User: The target is transcription antitermination factor NusB from Erysipelothrix sp.

Target sequence: MIRQNERENAMIYLYQMLVKAEAKIEDILGDDGLLSDDFSGVIDNVLENIRNYRTLLDQQLIDWTFERLGFIEQAILLLALAEQKVLDTPKSVIIDEAIILSKKFSDEDSYKLVNATLDKVIQ

Starting nanobody, numbered sequentially along the chain: QVQLVESGGGSVQAGGSLRLSCAASGYSILTMAMAWFRQAPGKGDERVAVIIAAFENTNYADSVKGRFTISQDNAKNTVYLQMNSLKPEDTALYYCASRSLRVRAPREWNWGQGTQVTVSS

This is the structural model for those sequences.
Amino acid sequence: MIRQNERENAMIYLYQMLVKAEAKIEDILGDDGLLSDDFSGVIDNVLENIRNYRTLLDQQLIDWTFERLGFIEQAILLLALAEQKVLDTPKSVIIDEAIILSKKFSDEDSYKLVNATLDKVIQ
Amino acid sequence: QVQLVESGGGSVQAGGSLRLSCAASGYSILTMAMAWFRQAPGKGDERVAVIIAAFENTNYADSVKGRFTISQDNAKNTVYLQMNSLKPEDTALYYCASRSLRVRAPREWNWGQGTQVTVSS
């Protein structure tokens, strides 16, 4: 529960920033007490490296751009890349957890794109 | 500590344009929400535009939609407010403001000194 909730909360946190700013800025940063220190660092890494991550993802997305993905898929992919850099989580764990998030929060078939993309970009 | 320096204010005739700049130092704007506020004499503050620089998400007050555009230049660590079709009611002291998006950072707005915009009839 706690570790699964940590990734889920981090994904939701990123999602709120990605959605066009009809949401109040004050609400984006909700209860950060649900974010672990590890995943707080992961979120900060996304903010610092967003341009590099978008470039990396754009290179691997055939006939797509990062911008064209749904906001949930964007959040999942960014979280996975940053987790690898910050926490050195094994590739198989990152991909399995991203698929779980995709199945829970996105369209039924979105996990296929998430899996294929992360398999190519995570070393 | 973030420091914000505004420039580009001045006097202009109604219908004219101005571009305000806000140069940030201390931290990258990519870790912040950046906003423009204005205060007209005898009135409270109004947030006229906001950008989440990392994601380029923007929002505008209804009073300025279609006339004002917030933008960024990450290499210069700077945000801009392009103000077109200016009206006398746009006369105000304009403030740049920043708020950290880092998870553990304080949630307070940091303010610049302001730059005056005066729009005459």
């Amino acid at each position: 529960m706690i570790r699964q909730n940590e990734r889920e909360n981090a994904m939701i946190y990123l999602y709120q920033m990605l959605v066009k700013a009809e949401a109040k800025i004050e609400d984006i940063l909700g209860d950060d007490g649900l974010l672990s220190d590890d995943f707080s660092g992961v979120i900060d890494n996304v903010l610092e490296n967003i341009r590099n991550y978008r470039t990396l993802l754009d290179q691997q997305l055939i006939d797509w751009t990062f911008e064209r993905l749904g906001f949930i898929e964007q959040a999942i992919l960014l979280l996975a890349l940053a987790e690898q850099k910050v926490l050195d989580t094994p590739k198989s764990v990152i991909i399995d957890e991203a698929i779980i998030l995709s199945k829970k929060f996105s369209d039924e078939d979105s996990y296929k794109l998430v899996n294929a993309t992360l398999d190519k970009v995570i070393q | 500590q973030v420091q914000l320096v505004e420039s580009g204010g001045g006097s202009v005739q109604a219908g004219g344009s101005l571009r305000l700049s806000c140069a940030a130092s201390g931290y990258s704007i990519l870790t912040m929400a950046m906003a423009w506020f204005r205060q007209a004499p005898g009135k409270g503050d109004e947030r006229v535009a906001v950008i989440i620089a990392a994601f380029e998400n923007t929002n505008y007050a209804d009073s300025v939609k279609g006339r004002f555009t917030i933008s960024q230049d990450n290499a210069k660590n700077t945000v801009y407010l392009q103000m077109n079709s200016l009206k006398p009611e746009d006369t105000a002291l304009y403030y740049c403001a920043s708020r950290s998006l880092r998870v553990r950072a304080p949630r307070e707005w940091n303010w610049g000194q302001g730059t005056q915009v005066t729009v005459s009839s």

All structures and binding outcomes here are computed from models of the complex, not measured.

What does V50A/F55E/R99K/R102Q do in round 1?

Expert: Predicted binding is weaker, and the model finds no reliable placement for the variant. In the starting design, F55 in the binder's CDR2 rests against target M17, L18, L47 and I50. A charged glutamate probably suits that greasy patch poorly, though the other replacements may contribute. The starting design remains the current lead.

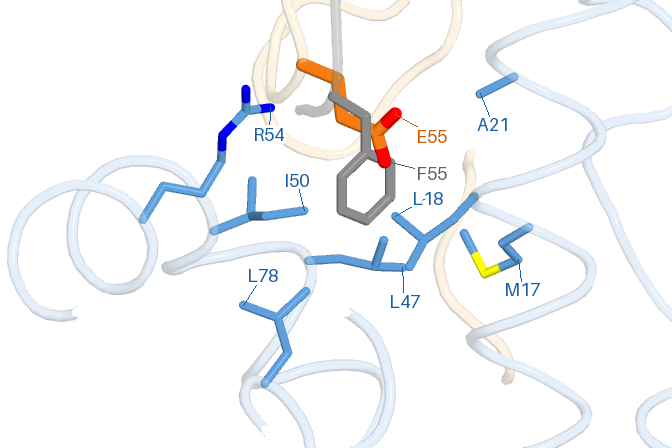
F55E near target M17, L18, L47 and I50, with the old side chain gray, the new one orange and target residues blue. Throughout, dashed lines are the polar contacts of just the one model drawn; the description keeps to bonds found in a majority of the models.

User: Round 2 tries R104S/R107Y in CDR3. What happens?

Expert: The variant is expected to be a weaker binder. Binder R104 forms a salt bridge with target D37 and hydrogen bonds to D32, L35 and S40, while binder R107 pairs with target D32. No dependable complex emerges, perhaps because neutral side chains cannot complement this acidic stretch.

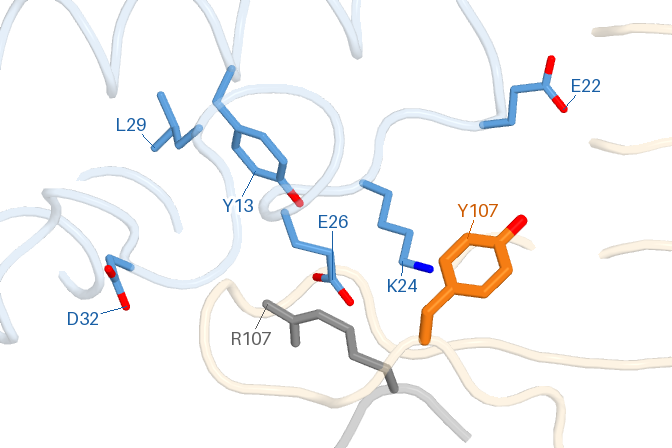
R107Y with target Y13, L29 and D32.

User: And N57G/R99G/S100P/V103L in round 3?

Expert: It is less likely to bind, by the model, and its position is uncertain. Binder V103 nestles among target Y13, D32, L35, S40 and I43, where leucine may be too large. The glycines and proline could also disturb the loops' shapes.

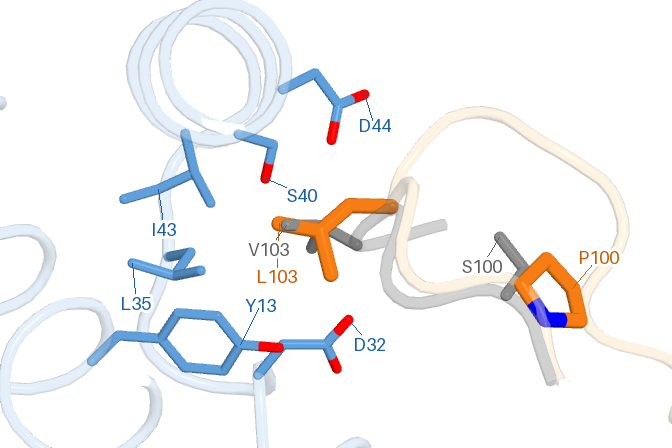
V103L and S100P with target Y13, D32, L35, S40 and I43.

User: How does F55T/N59E/R102S/R107A fare in round 4?

Expert: The modelled interface deteriorates, with no settled arrangement. The binder gives up the ring at 55 and the arginines that pair with target D44, E48 and D32. Adding a glutamate may also be unhelpful against such an acidic surface.

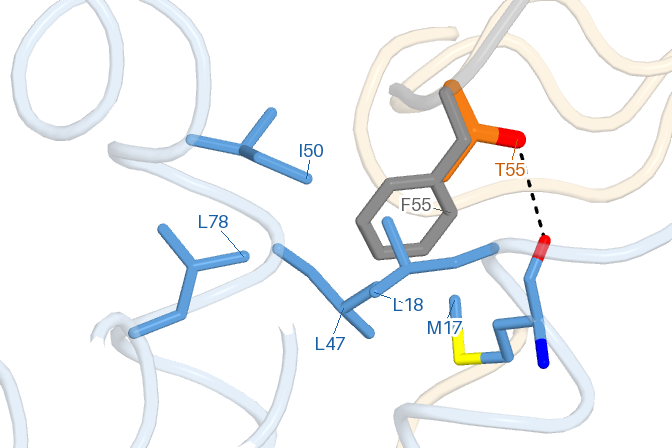
F55T with target M17, L18, L47 and I50.

User: Round 5 is V50W/F55T/T58N/R104P. What is the result?

Expert: Predicted binding is much weaker. Tryptophan adds bulk where binder V50 meets target I25, and proline at 104 cannot reproduce arginine's polar contacts. Either could matter, but the model offers no trustworthy geometry to check.

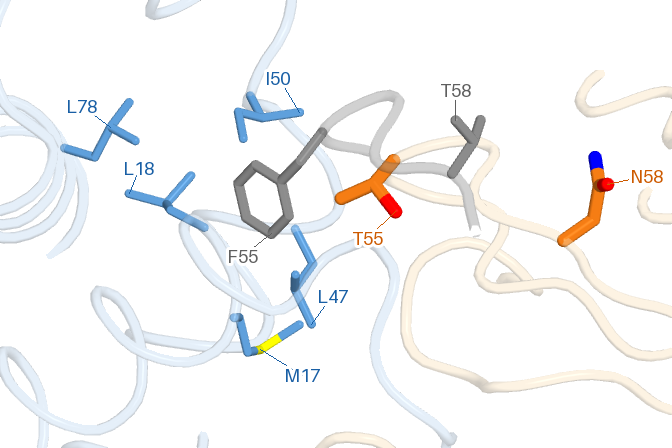
F55T and T58N with target M17, L18, L47 and I50.

User: What about L101D/R104Y in round 6?

Expert: This pair is predicted to diminish binding, and the docking is unresolved. Aspartate puts a charge where binder L101 lies against the nonpolar target L29, and tyrosine cannot form a salt bridge with target D37. Both are plausible costs.

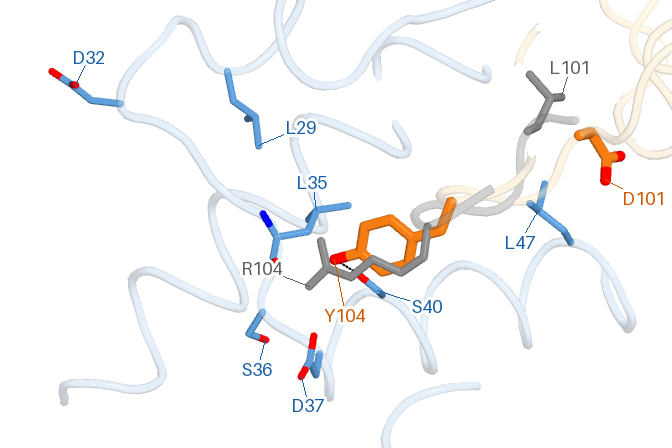
R104Y and L101D with target L29, D32, L35, D37 and S40.

User: What comes of L30W/N57Y/S100D/R102F in round 7?

Expert: The variant is far less likely to bind, by the model. Binder L30 and S100 only graze the target, whereas N57 hydrogen bonds to the backbone of target M17 and L18, and R102 pairs with target D44 and E48. The new rings may crowd the interface, but without a credible complex the cause stays open.

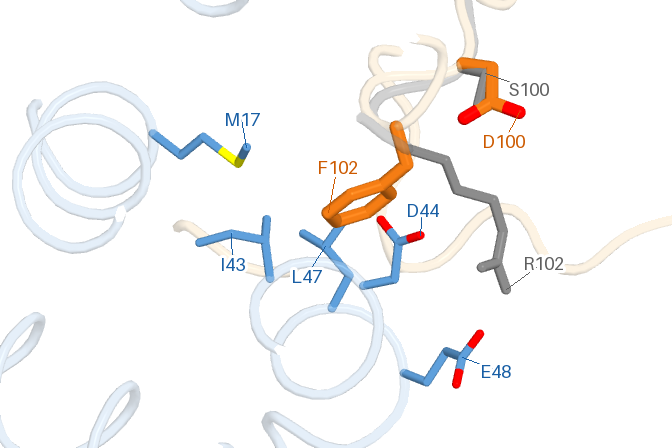
R102F and S100D, laid onto the earlier design's pose, with target D44, L47 and E48.

User: Round 8 brings F55Y/S100H/R104F/R107K. How does it compare?

Expert: It is expected to be a weaker binder, with no clear placement. Tyrosine keeps a ring at binder position 55 and lysine keeps the charge at 107, but phenylalanine at 104 offers neither charge nor side-chain hydrogen bonds to the region around target D37. That is one possible explanation.

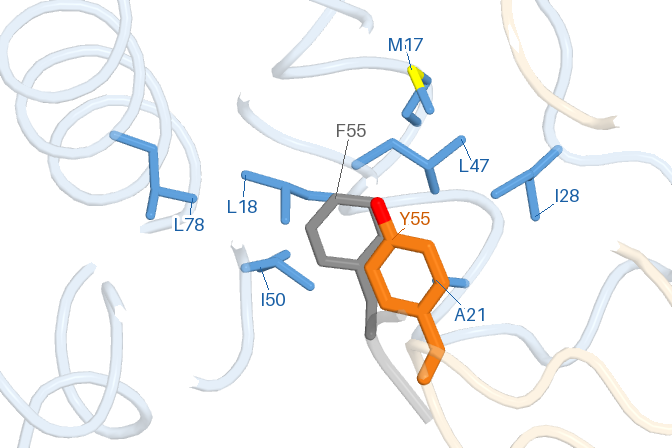
F55Y with target M17, L18, L47 and I50.

User: And R99K/R107N in round 9?

Expert: Predicted binding is about the same. Binder R99 lies against target I25 and E26; K99 instead forms a salt bridge with E26 and touches L29. Binder N107 keeps contact with target L29 but loses the salt bridge to D32. Elsewhere, binder R47 gains a salt bridge with target E22, and binder N59 leaves target A21. Gains and losses seem to cancel, and the current lead stays.

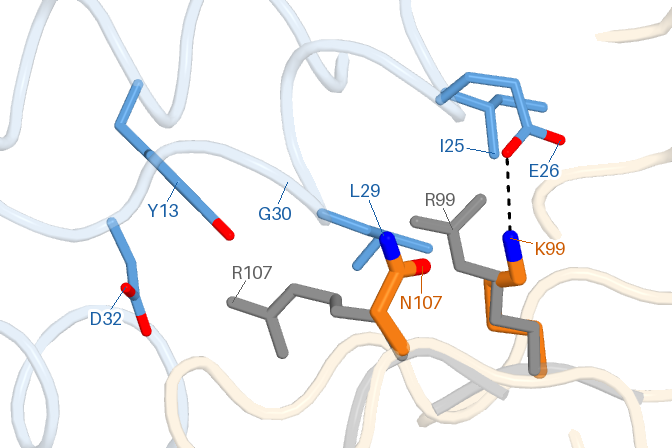
R107N and R99K with target I25, E26, L29 and D32.

User: What does F55Y/L101N do in round 10?

Expert: The modelled interface deteriorates, and no convincing complex forms. Both replacements add polar groups at nonpolar contacts: a hydroxyl near target M17, L18, L47 and I50, and an amide near target L29. Burying such groups without partners may be costly.

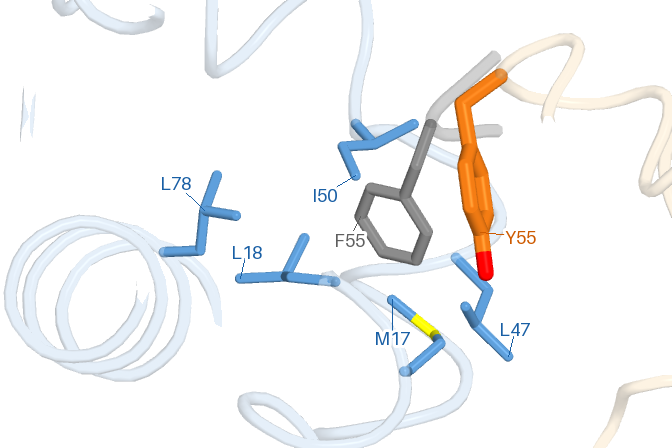
F55Y with target M17, L18, L47 and I50.

User: Round 11 tries A53T/F55M/N57T/P106S. What happens?

Expert: Predicted binding is much stronger, and this becomes the current lead. Binder M55 rests on target A21 instead of the patch that F55 covers. Binder T57 hydrogen bonds to the backbone of target A21, where N57 reaches that of M17 and L18. Positions 53 and 106 make no lasting target contact before or after.

Binder I52 and L101 now meet target I28, and binder T31 meets target E48, while binder A33 and N59 lose their contacts. Flexible methionine and compact threonine may let the loops seat better, but no single replacement can take the credit.

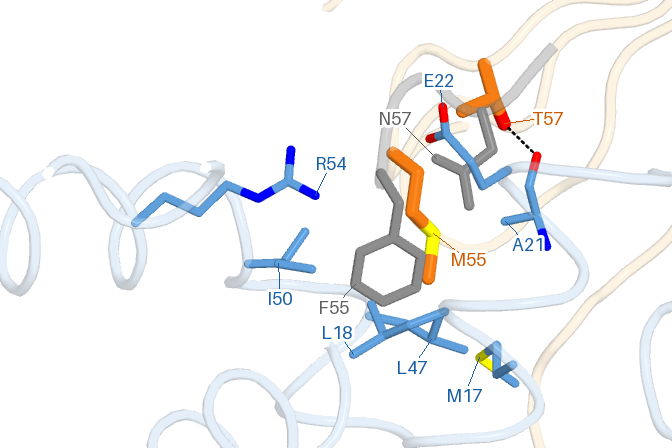
F55M and N57T with target M17, L18, A21, L47 and I50.

User: How does L30E/I52V change that design in round 12?

Expert: The modelled interface is essentially as good as before, so the current lead is unchanged. Binder position 30 only brushes target L47 and E48 with either side chain. Binder V52 keeps isoleucine's contact with target I28 and adds E26, while binder M55 reaches target L18. A peripheral change and a conservative one appear to be tolerated.

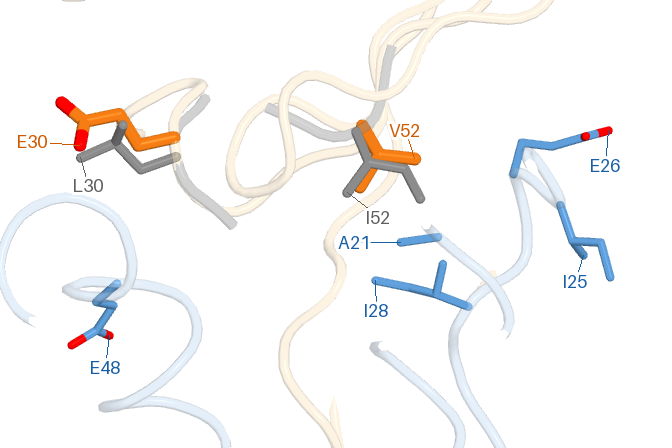
I52V and L30E with target E26, I28 and E48.

User: And E56Y/L101F in round 13?

Expert: These replacements are predicted to diminish binding. Binder E56 has a salt bridge with target R51, which tyrosine reduces to simple packing. Binder F101 adds target L29 to its contact with I28, and R104 gains a backbone hydrogen bond to target D32, but binder V103 loses target Y13. The lost charge pair or a nudge to CDR3 may outweigh the gains.

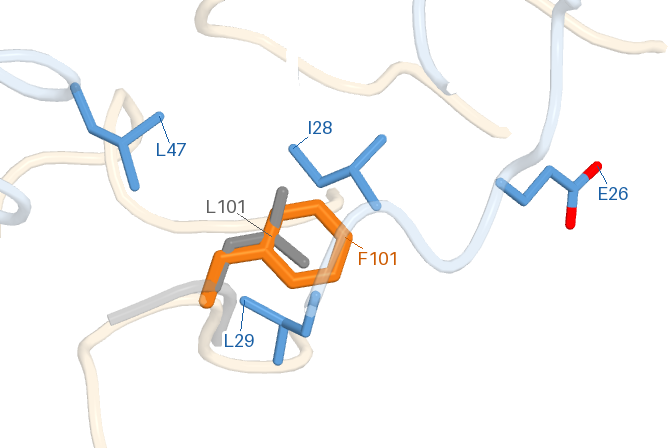
L101F with target I28 and L29.

User: Round 14 is T31K/V50A/A54E/R104S. What is the outcome?

Expert: It is expected to be a much weaker binder, and the model cannot place it reliably. Binder T31 and A54 both touch target L47, which long, charged side chains may suit poorly. Serine at 104 also gives up the salt bridge to target D37. Binder V50 has no lasting contact to lose.

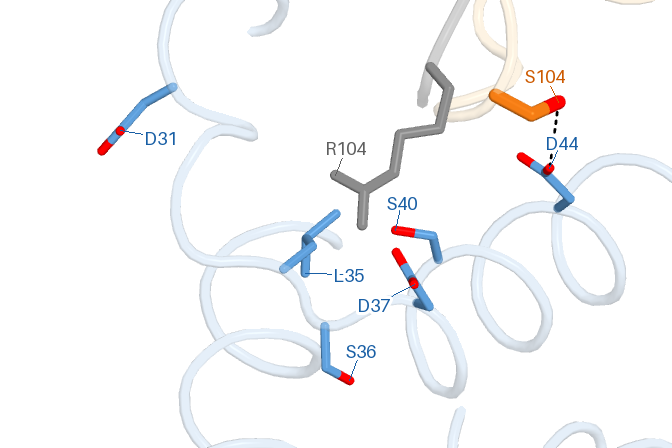
R104S with target L35, S36 and D37.

User: What about I52L/R104K in round 15?

Expert: The variant is less likely to bind, by the model. Binder K104 keeps the salt bridge with target D37 but loses arginine's hydrogen bonds to the backbone of L35 and S36. The binder shifts: positions 52 and 101 trade target I28 for M17, M55 leaves target A21, and R107 pairs with target D32. Charge alone may be insufficient at 104, although the reshaped side chain at 52 could also be responsible.

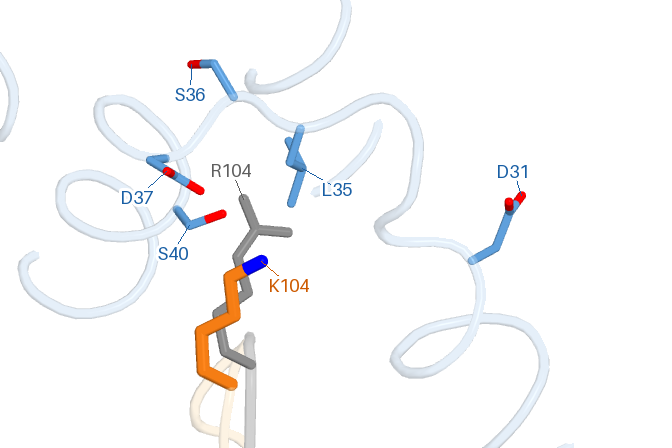
R104K with target L35, S36 and D37.

User: How does T57S/R104W fare in round 16?

Expert: Predicted binding is far weaker, with no well-defined complex. Serine could in principle keep binder T57's hydrogen bond to target A21. Tryptophan is the more drastic change, putting a bulky neutral ring where binder R104 engages target L35, S36 and D37, so it is the likelier cause.

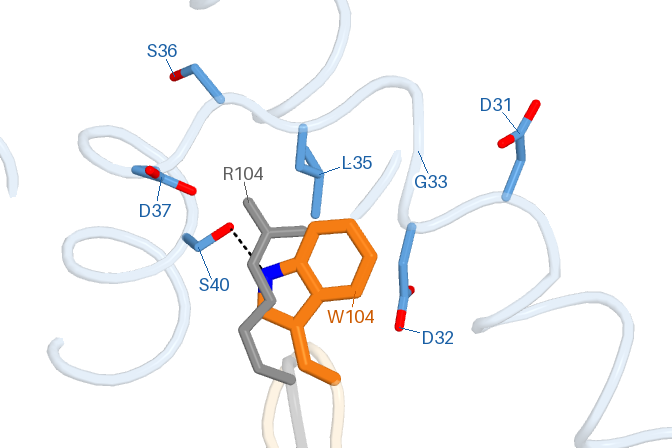
R104W with target L35, S36 and D37.

User: And T31D/I52F/R104S/R107S in round 17?

Expert: The modelled interface deteriorates sharply, and the binder changes position. Its D31 leaves target L47 and E48 to pair with R51, and its F52 moves from target I28 to A21, L47 and I50. Binder S104 hydrogen bonds to target D44 instead of holding L35, S36 and D37, and binder S107 loses target L29. Binder R47 also switches from target E26 to E22. The new contacts apparently cannot make up for the old ones.

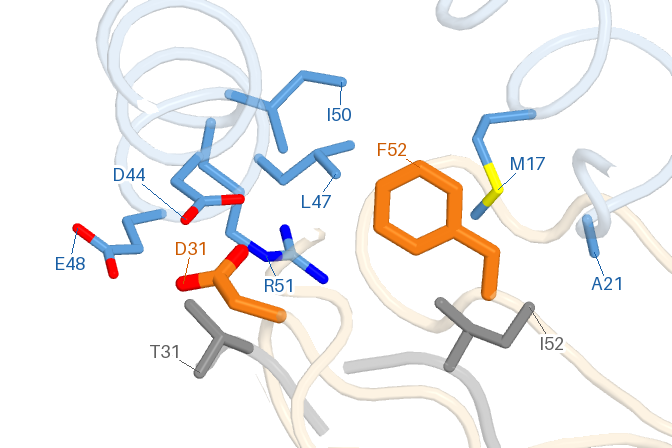
I52F and T31D with target A21, L47, E48, I50 and R51.

User: Round 18 tries T31A/R102Y. What does that do?

Expert: The pair is predicted to boost binding and becomes the current lead. Binder A31 keeps threonine's contact with target L47 but not with E48. Binder Y102 gives up arginine's salt bridges to target D44 and E48, instead lying against both and hydrogen bonding to E48. Binder I52 loses target I28. The smaller alanine may make room for the ring, though neither replacement is tested alone.

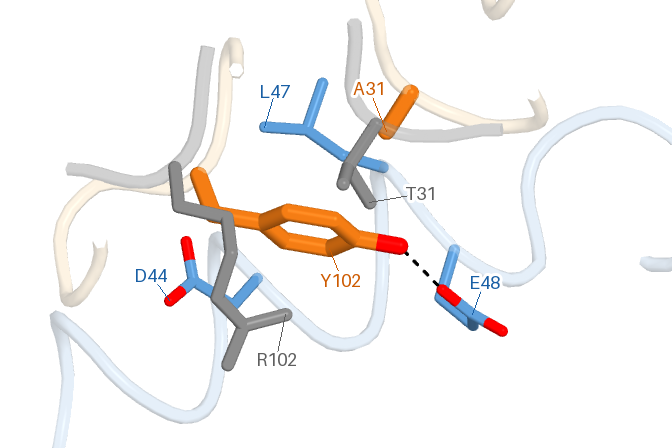
R102Y and T31A with target D44, L47 and E48.

User: Which design is best overall?

Expert: The round 18 design, which carries T31A/A53T/F55M/N57T/R102Y/P106S. It is expected to be a much stronger binder than the start, and its interface is modelled with confidence.

Final sequence: QVQLVESGGGSVQAGGSLRLSCAASGYSILAMAMAWFRQAPGKGDERVAVIITAMETTNYADSVKGRFTISQDNAKNTVYLQMNSLKPEDTALYYCASRSLYVRASREWNWGQGTQVTVSS

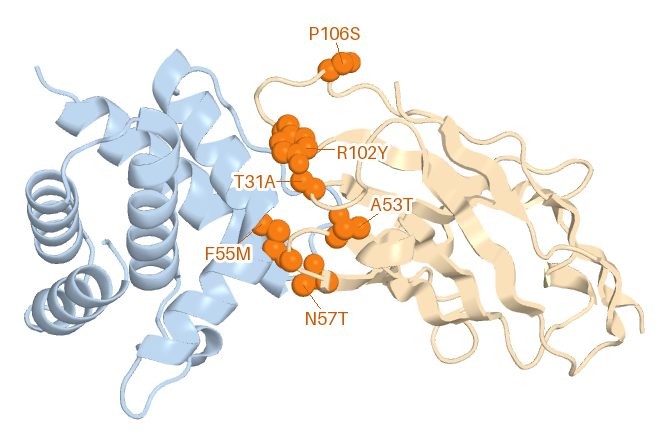
The whole final complex, with the target pale blue, the binder pale orange and side chains that differ from the start as orange spheres.

User: What does this target want from a binder?

Expert: The predictions favor a CDR3 that combines nonpolar packing with well-placed polar groups. That means leucine at 101 against target I28 and L29, tyrosine at 102 along target D44 and E48, valine at 103 among target Y13, L35 and I43, and arginine at 104 paired with target D37. Binder R99 and R107 pair with target D27 and D32 but appear more negotiable, while framework R47 pairs with target E26.

In the other loops, the models favor alanines at 31 and 54 beside target L47, with methionine at 55 and threonine at 57 against target A21. Binder N59 adds hydrogen bonds to target K24 and E26.

The predictions argue most consistently against replacing binder R104: every variant that does so has weaker predicted binding, even with lysine, although each carries other changes too. With the same caveat, they disfavor polar or bulkier residues at binder position 101, and charged ones at 31, 54 and 55.